User: The target is an ACT domain-containing protein from Planctomycetota: MDKVGVSFRSTLSAEEVRTQFINPLRAILRTTKAGIYSNHLRQVDPHAEATEHLLVFEVRDFKEGLRLLRTELEKVGLPEGLALHNLNPSQPGY
The starting antibody Fv is: VH: EVKLVESGGGLVKPGGSLKLSCAASGFALSKFRMSWVRQTADKRLEWVASINYESVAHYSGSVKGRFTISRDIARNILYLQMSSLRSEDTAMYYCARNRFPPAAFAYWGQGTLVTVSA VL: DVVVTQTPLSLPVSLGDQASISCRSSQSLLSDDGNTYLEWYLQKPGQSPKLLIYKVSNRASGVPDRFSGSGSGTDFTLKISRVEAEDLGVYYCFQNTQWPLTFGGGTKLEIK

Computed backbone of the complex, before any changes:
Amino acid sequence: MDKVGVSFRSTLSAEEVRTQFINPLRAILRTTKAGIYSNHLRQVDPHAEATEHLLVFEVRDFKEGLRLLRTELEKVGLPEGLALHNLNPSQPGY
Amino acid sequence: EVKLVESGGGLVKPGGSLKLSCAASGFALSKFRMSWVRQTADKRLEWVASINYESVAHYSGSVKGRFTISRDIARNILYLQMSSLRSEDTAMYYCARNRFPPAAFAYWGQGTLVTVSA
Amino acid sequence: DVVVTQTPLSLPVSLGDQASISCRSSQSLLSDDGNTYLEWYLQKPGQSPKLLIYKVSNRASGVPDRFSGSGSGTDFTLKISRVEAEDLGVYYCFQNTQWPLTFGGGTKLEIK
């Protein structure tokens, strides 16, 4: 399975991140059998008002996983600073 | 608040070994890709090794097989075990932490000097 | 390996001038996730390197807006709109798209 990251900045609570982003993204992967949600990493930047979030998904196909996640994010609303990441260790940007 | 402090550098003969440490504070080492980057006297920078949050490591070709990057999560310390040292390994060794989310070396230590000389 | 080439090697300027540094890679730095992992660092005398720009054009926290990055594919540029004394030092570009990670050779920004 390949790893895909969804990163964004937000002032939302952990519960709001779960309901607004994690649950819809997890659901689209489950119903299409394309992957699973596996982790939520977060970091408070001392120079910023918002928390950085990184949601980690494991997907069967990298390109399809990216497409499904991006399409669902367009439906639920794009958060500030949204980026999608290849989190496989073969990718140094990770 | 984020702080990286390297130690363990010194003078060593060719063929010798050293173990460098990087004490991290202000963040959990387990969340970030950590790297060693070295700078030679001519000011050139060379990436040496990286270890990600799942302990997967990568090495430059010049050190592969001779150096080992590792970490102690409980003590929040990054290591570089250097073996079979050569004069070309003489450099200032920096510890660096990635941005969150990745990439880029957002934080650097002050460095520790390694001199390999007969 | 991806070779990263900086020009010029030395860039003498007067305070207040615009400065421009070029970085060229032997291969595209576009990743399969759509990001381009091209970075710029400044090392002032006696200091560790400091991140200026990541992903081509994003300024790191605390970096003044007189610094700007641009480019795509294999050709990238760092511009300083009005050079100040605190900007002097050695600038490095760096590719973080492919293993092994590689730095450019550096550009020394100095006063005429």
How does it sit?

Expert: All structures and binding changes here are computed, not measured in a lab. H: and L: mark the antibody's heavy and light chains, each numbered sequentially, and unprefixed residues are the target's. H:Phe100 in CDR-H3 lies across strand residues including Leu41, Gln43 and Leu54, while H:Glu54 forms a salt bridge with Lys3. CDR-L1 meets Leu84 to Asn86, and both chains touch the tail from Pro89 to Tyr94.

User: Could H:R33Q, H:V56S, H:F100I and L:W99Y give the binder a tighter hold?

Expert: Yes, the predicted hold is tighter, and this candidate becomes the parent sequence. The pose shifts. H:Gln33 hydrogen bonds to the Gly93 backbone, where arginine reached Pro92, and H:Ile100 covers a smaller patch of Leu41, Gln43 and Leu54. L:Tyr99 keeps Ser90 and Pro92 but loses tryptophan's bond to Pro89, while H:Ser56 only grazes the target. The credit cannot be divided from this candidate alone.

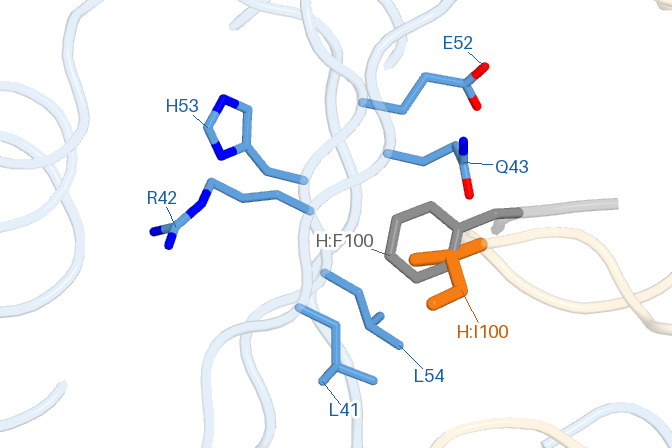
H:F100I near Leu41, Gln43 and Leu54, with the old side chain gray, the new one orange and target residues blue. Each close-up shows one of several predicted models, with close polar atoms joined by dashes; only those that persist from model to model count as bonds in the text.

User: Does reverting with H:I100F strengthen binding?

Expert: No, predicted binding gets weaker. Phenylalanine keeps isoleucine's partners and adds Arg42, Glu52 and His53, while H:Tyr53 loses Lys3. Touching more is not enough: a compact, branched side chain seems to suit this leucine patch better.

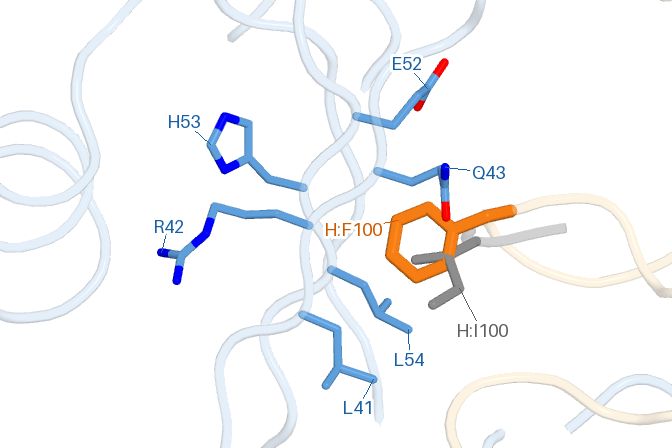
H:I100F beside Leu41 to Gln43 and Glu52 to Leu54.

User: Tell me whether H:Y53W improves affinity.

Expert: No, predicted affinity drops sharply. Tyrosine rests against Lys3 and Tyr94, whereas tryptophan keeps only Tyr94. The bulkier ring may fit poorly between strand and tail.

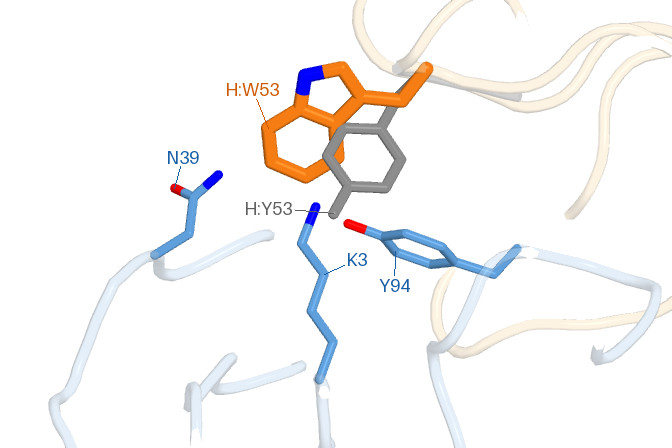
H:Y53W with Lys3, Asn39 and Tyr94.

User: Do H:H58W, L:S31P and L:Q98F make the binder less effective?

Expert: Yes, much less effective in the prediction. H:Trp58 gains packing and a backbone hydrogen bond at Pro89, which histidine only brushed, and L:Phe98 stays marginal. L:Pro31 loses serine's hydrogen bond to Gln91 and may constrain CDR-L1, a plausible but untested cause.

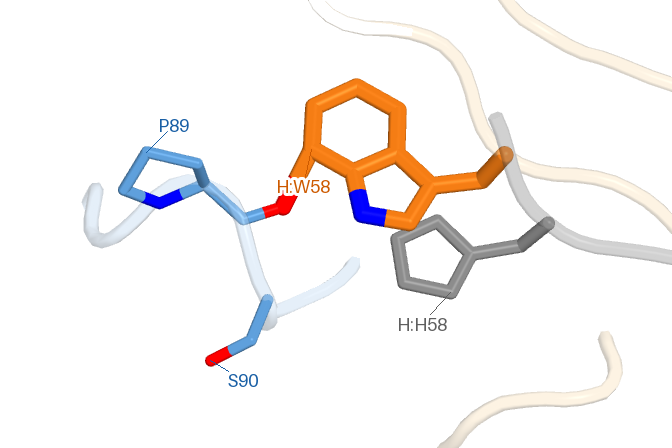
H:H58W beside Pro89 and Ser90.

User: Could H:A103T, L:S61G, L:T97N and L:Y99N tighten the hold?

Expert: No, the modelled hold is far looser. L:Gly61 gives up a hydrogen bond to Asp45, and L:Asn97 lacks the backbone bond to Gln91. L:Asn99 keeps Pro92 but loses Ser90, and H:Thr103 makes no lasting contact. Several losses probably add up.

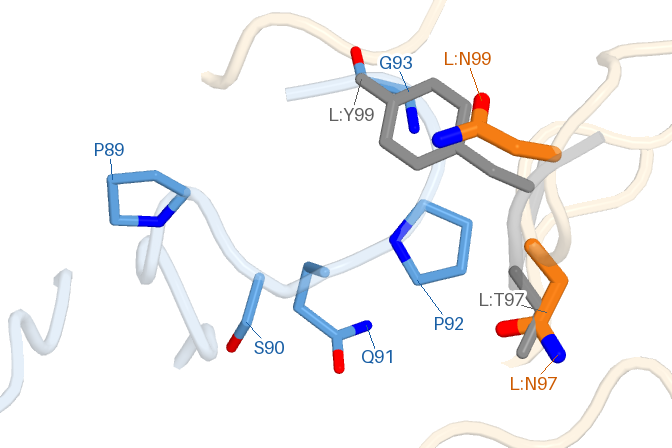
L:Y99N and L:T97N along Pro89 to Gly93.

User: Do H:Y53Q, L:D32K, L:D33E and L:Y37L strengthen binding?

Expert: No, predicted binding is much weaker, with no reliable placement on the target. In the parent sequence, both aspartates hydrogen bond to Asn86, L:Tyr37 bonds to His85, and H:Tyr53 meets Lys3 and Tyr94. Reversing one charge, lengthening another side chain and removing two rings may disrupt too much at once.

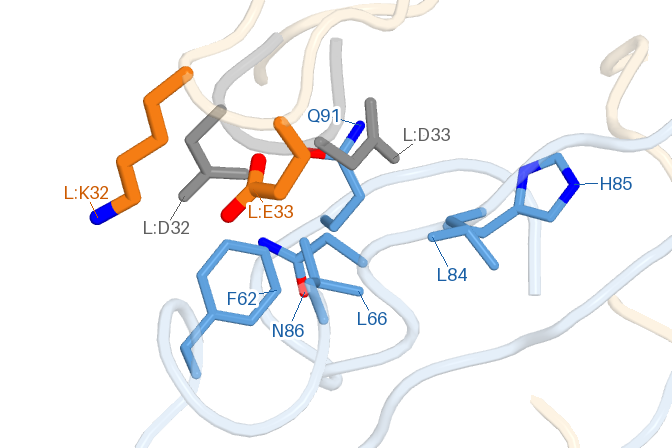
L:D33E and L:D32K, overlaid on the parent sequence's pose, near Phe62, His85 and Asn86.

User: Tell me whether L:Y99V alone improves affinity.

Expert: No, computed affinity falls steeply. Tyrosine lies against Ser90 and Pro92, while valine makes no stable contact, and new heavy-chain hydrogen bonds do not compensate. Aromatic rings pack well on proline, and valine is probably too short to reach it.

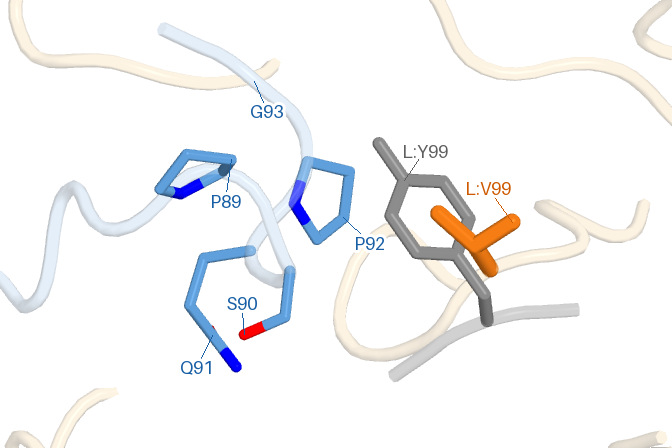
L:Y99V beside Ser90, Gln91 and Pro92.

User: Does L:D32M make the binder less effective?

Expert: Yes, it is predicted to be less effective. Aspartate touches Phe62 and hydrogen bonds to Asn86. Methionine, although hydrophobic, loses Phe62 and merely skims Asn86, suggesting that this spot prefers a short hydrogen-bond acceptor.

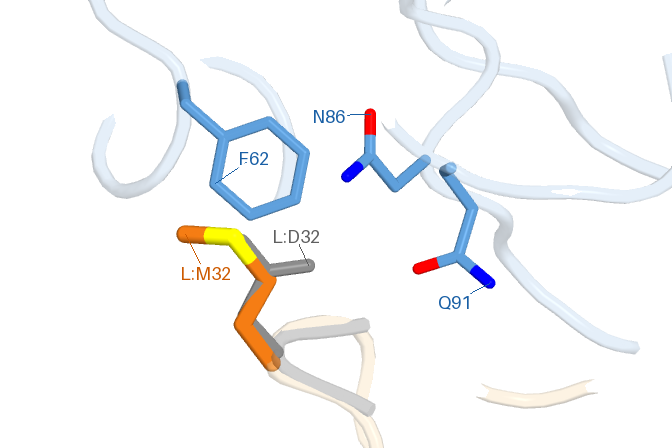
L:D32M with Phe62, Asn86 and Gln91.

User: Could H:Q33N, H:R97S, H:R99Y and L:Y99T give a tighter hold?

Expert: No, the predicted hold is far looser, and the pose becomes uncertain. The replaced residues supply hydrogen bonds to Gly93 and Gln43, a salt bridge to Glu52, and the ring on Pro92. Threonine may fall short as valine does, but the other substitutions could matter as much.

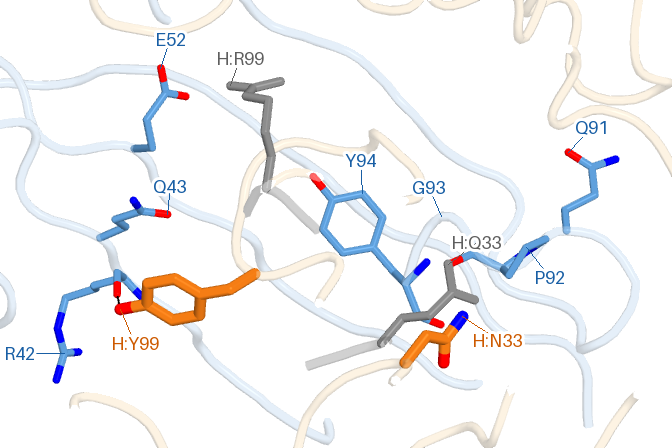
H:Q33N and H:R99Y with Gln43, Glu52 and Gln91 to Tyr94.

User: Does H:N98G strengthen binding?

Expert: Yes, predicted binding strengthens, making this the new parent sequence. Asparagine's packing and hydrogen bond at Gly93 disappear, and glycine barely reaches Gln43. However, H:Phe32 now packs against Gln43, the H:Ile100 backbone bonds to it, and H:Tyr53 moves from Lys3 to Leu41. Glycine may let CDR-H3 settle onto the strand. That backbone bond also appears in poorer candidates, so it cannot be the whole explanation.

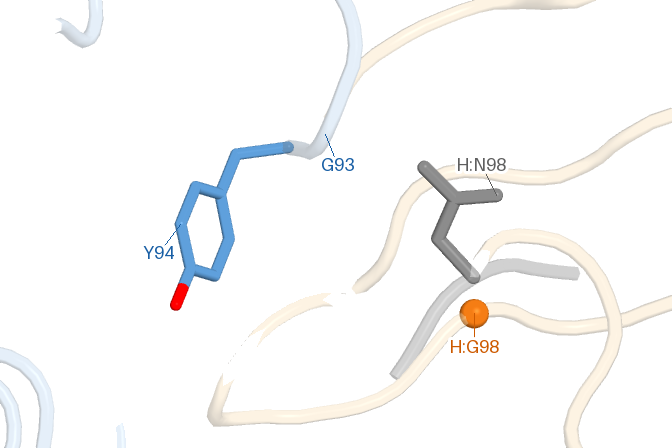
H:N98G near Gly93 and Tyr94.

User: Tell me whether H:R99G, H:Y107W, L:Y37F and L:S61G improve affinity.

Expert: No, predicted affinity drops heavily, and no dependable pose emerges. H:Arg99's charge for Glu52 is gone, as is L:Tyr37's hydroxyl for His85. The other two positions sit by Pro46 and His47. The polar losses are likely suspects, though neither is isolated.

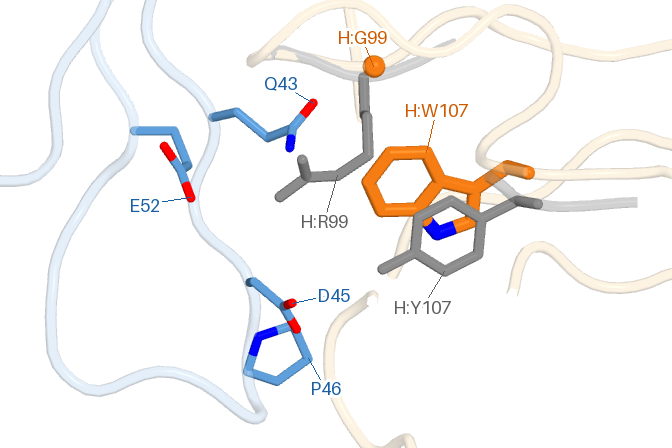
H:R99G and H:Y107W near Gln43, Asp45, Pro46 and Glu52.

User: Do H:Y53L, H:I100E and H:P101T make the binder less effective?

Expert: Yes, it is predicted to be far less effective, with no trustworthy placement. H:Tyr53 and H:Ile100 both cover Leu41 and Tyr94 in the parent sequence, and H:Pro101 touches Glu52. Glutamate would put a charge on a hydrophobic patch near another acid, which may be costly alongside the loss of both rings.

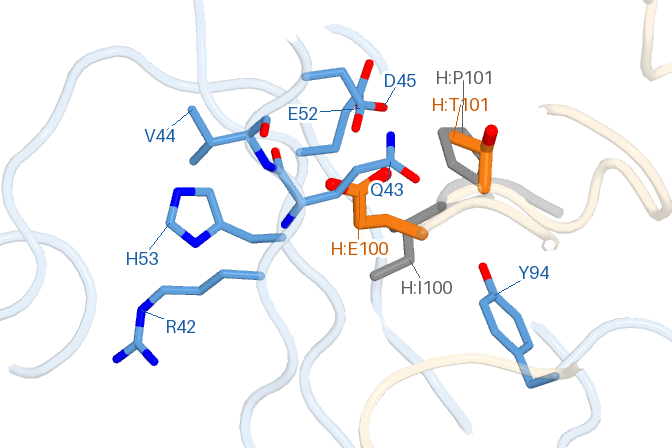
H:I100E and H:P101T, overlaid on the parent sequence's pose, near Gln43, Glu52 and Tyr94.

User: Could H:A28T, H:P102R and H:A103P tighten the hold?

Expert: Yes, the modelled hold is tighter, and all three carry forward. H:Arg102 trades proline's packing on His85, Gly93 and Tyr94 for packing and a backbone hydrogen bond at Pro92. H:Pro101 takes up His85, and H:Tyr53 gains a bond to Asn39, although H:Arg97 loses its bond to Gln43. H:Thr28 and H:Pro103 make no lasting contact, but the proline might help shape the loop.

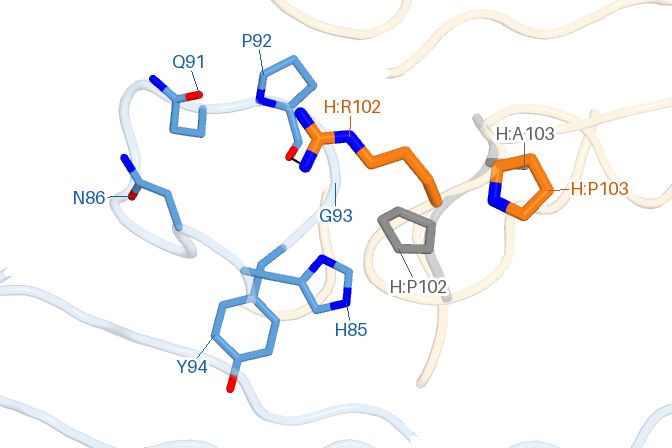
H:P102R and H:A103P near His85 and Gln91 to Tyr94.

User: Do H:Y53D, H:Y107F, L:D32L and L:Y37F strengthen binding?

Expert: No, computed binding is far weaker, and the pose is unresolved. Aspartate probably cannot replace H:Tyr53's packing on Leu41 and Tyr94. The light-chain substitutions remove the groups that bond to Asn86 and His85, while H:Tyr107 only skirts Pro46. The blame cannot be assigned to any one.

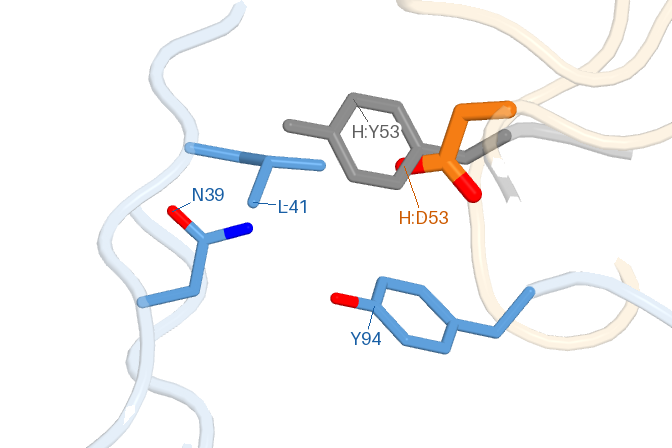
H:Y53D, overlaid on the parent sequence's pose, with Asn39, Leu41 and Tyr94.

User: Tell me whether H:R102Q improves affinity.

Expert: No, predicted affinity drops sharply. Glutamine loses both the packing and the hydrogen bond at Pro92 and only brushes His85. Arginine's length and hydrogen-bond donors likely let it reach that backbone carbonyl.

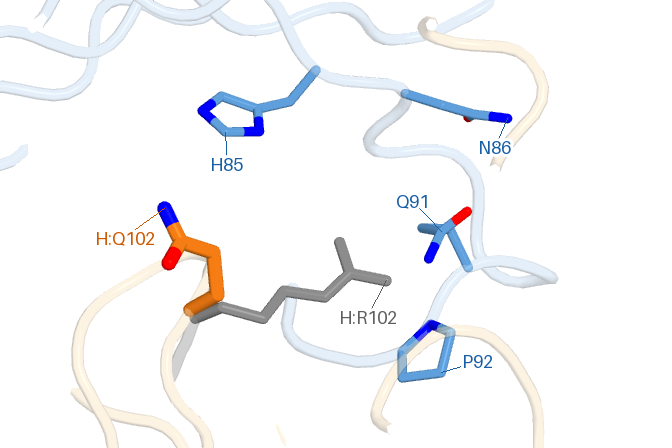
H:R102Q with His85, Asn86, Gln91 and Pro92.

User: Do H:I100N, L:Y37M, L:N96Q and L:T97Y make the binder less effective?

Expert: Yes, far less effective by prediction. H:Asn100 keeps Leu41 and the backbone bond to Gln43 but loses Tyr94, and L:Met37 loses His85. L:Gln96 gains packing on Pro92 and a bond to Gly93, while L:Tyr97 stays peripheral. The gains apparently cannot offset the losses.

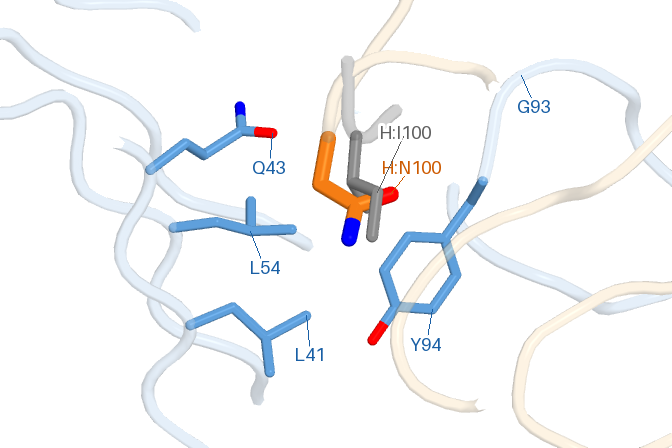
H:I100N among Leu41, Gln43, Leu54 and Tyr94.

User: Which design comes out best, and what does this target want?

Expert: The best carries H:A28T, H:R33Q, H:V56S, H:N98G, H:F100I, H:P102R, H:A103P and L:W99Y. It is predicted to bind far better than the start, with a confidently modelled interface: VH: EVKLVESGGGLVKPGGSLKLSCAASGFTLSKFQMSWVRQTADKRLEWVASINYESSAHYSGSVKGRFTISRDIARNILYLQMSSLRSEDTAMYYCARGRIPRPAFAYWGQGTLVTVSA VL: DVVVTQTPLSLPVSLGDQASISCRSSQSLLSDDGNTYLEWYLQKPGQSPKLLIYKVSNRASGVPDRFSGSGSGTDFTLKISRVEAEDLGVYYCFQNTQYPLTFGGGTKLEIK

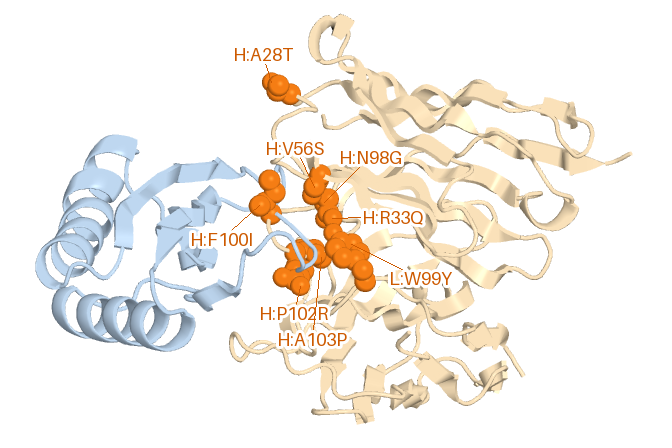
The whole final complex, with the target pale blue, the binder pale orange and side chains that differ from the start as orange spheres.

The predictions favor gripping the strand face and the tail together. Around Leu41 and Tyr94, they prefer compact, hydrophobic H:Ile100 and aromatic H:Tyr53, with glycine at H:98 in the loop. At Pro92, they favor the ring of L:Tyr99 and the long donor side chain of H:Arg102, and at Asn86 the short acceptor L:Asp32.

The best design also keeps H:Arg99 paired with Glu52, H:Glu54 with Lys3, L:Asp33 with Asn86 and L:Tyr37 with His85, though none is tested alone. The predictions discourage larger side chains at H:53 and H:100, shorter ones at L:99 and H:102, and hydrophobic replacements at L:32. Polar residues at H:100 also look unfavorable, with less certainty because they only appear alongside other substitutions.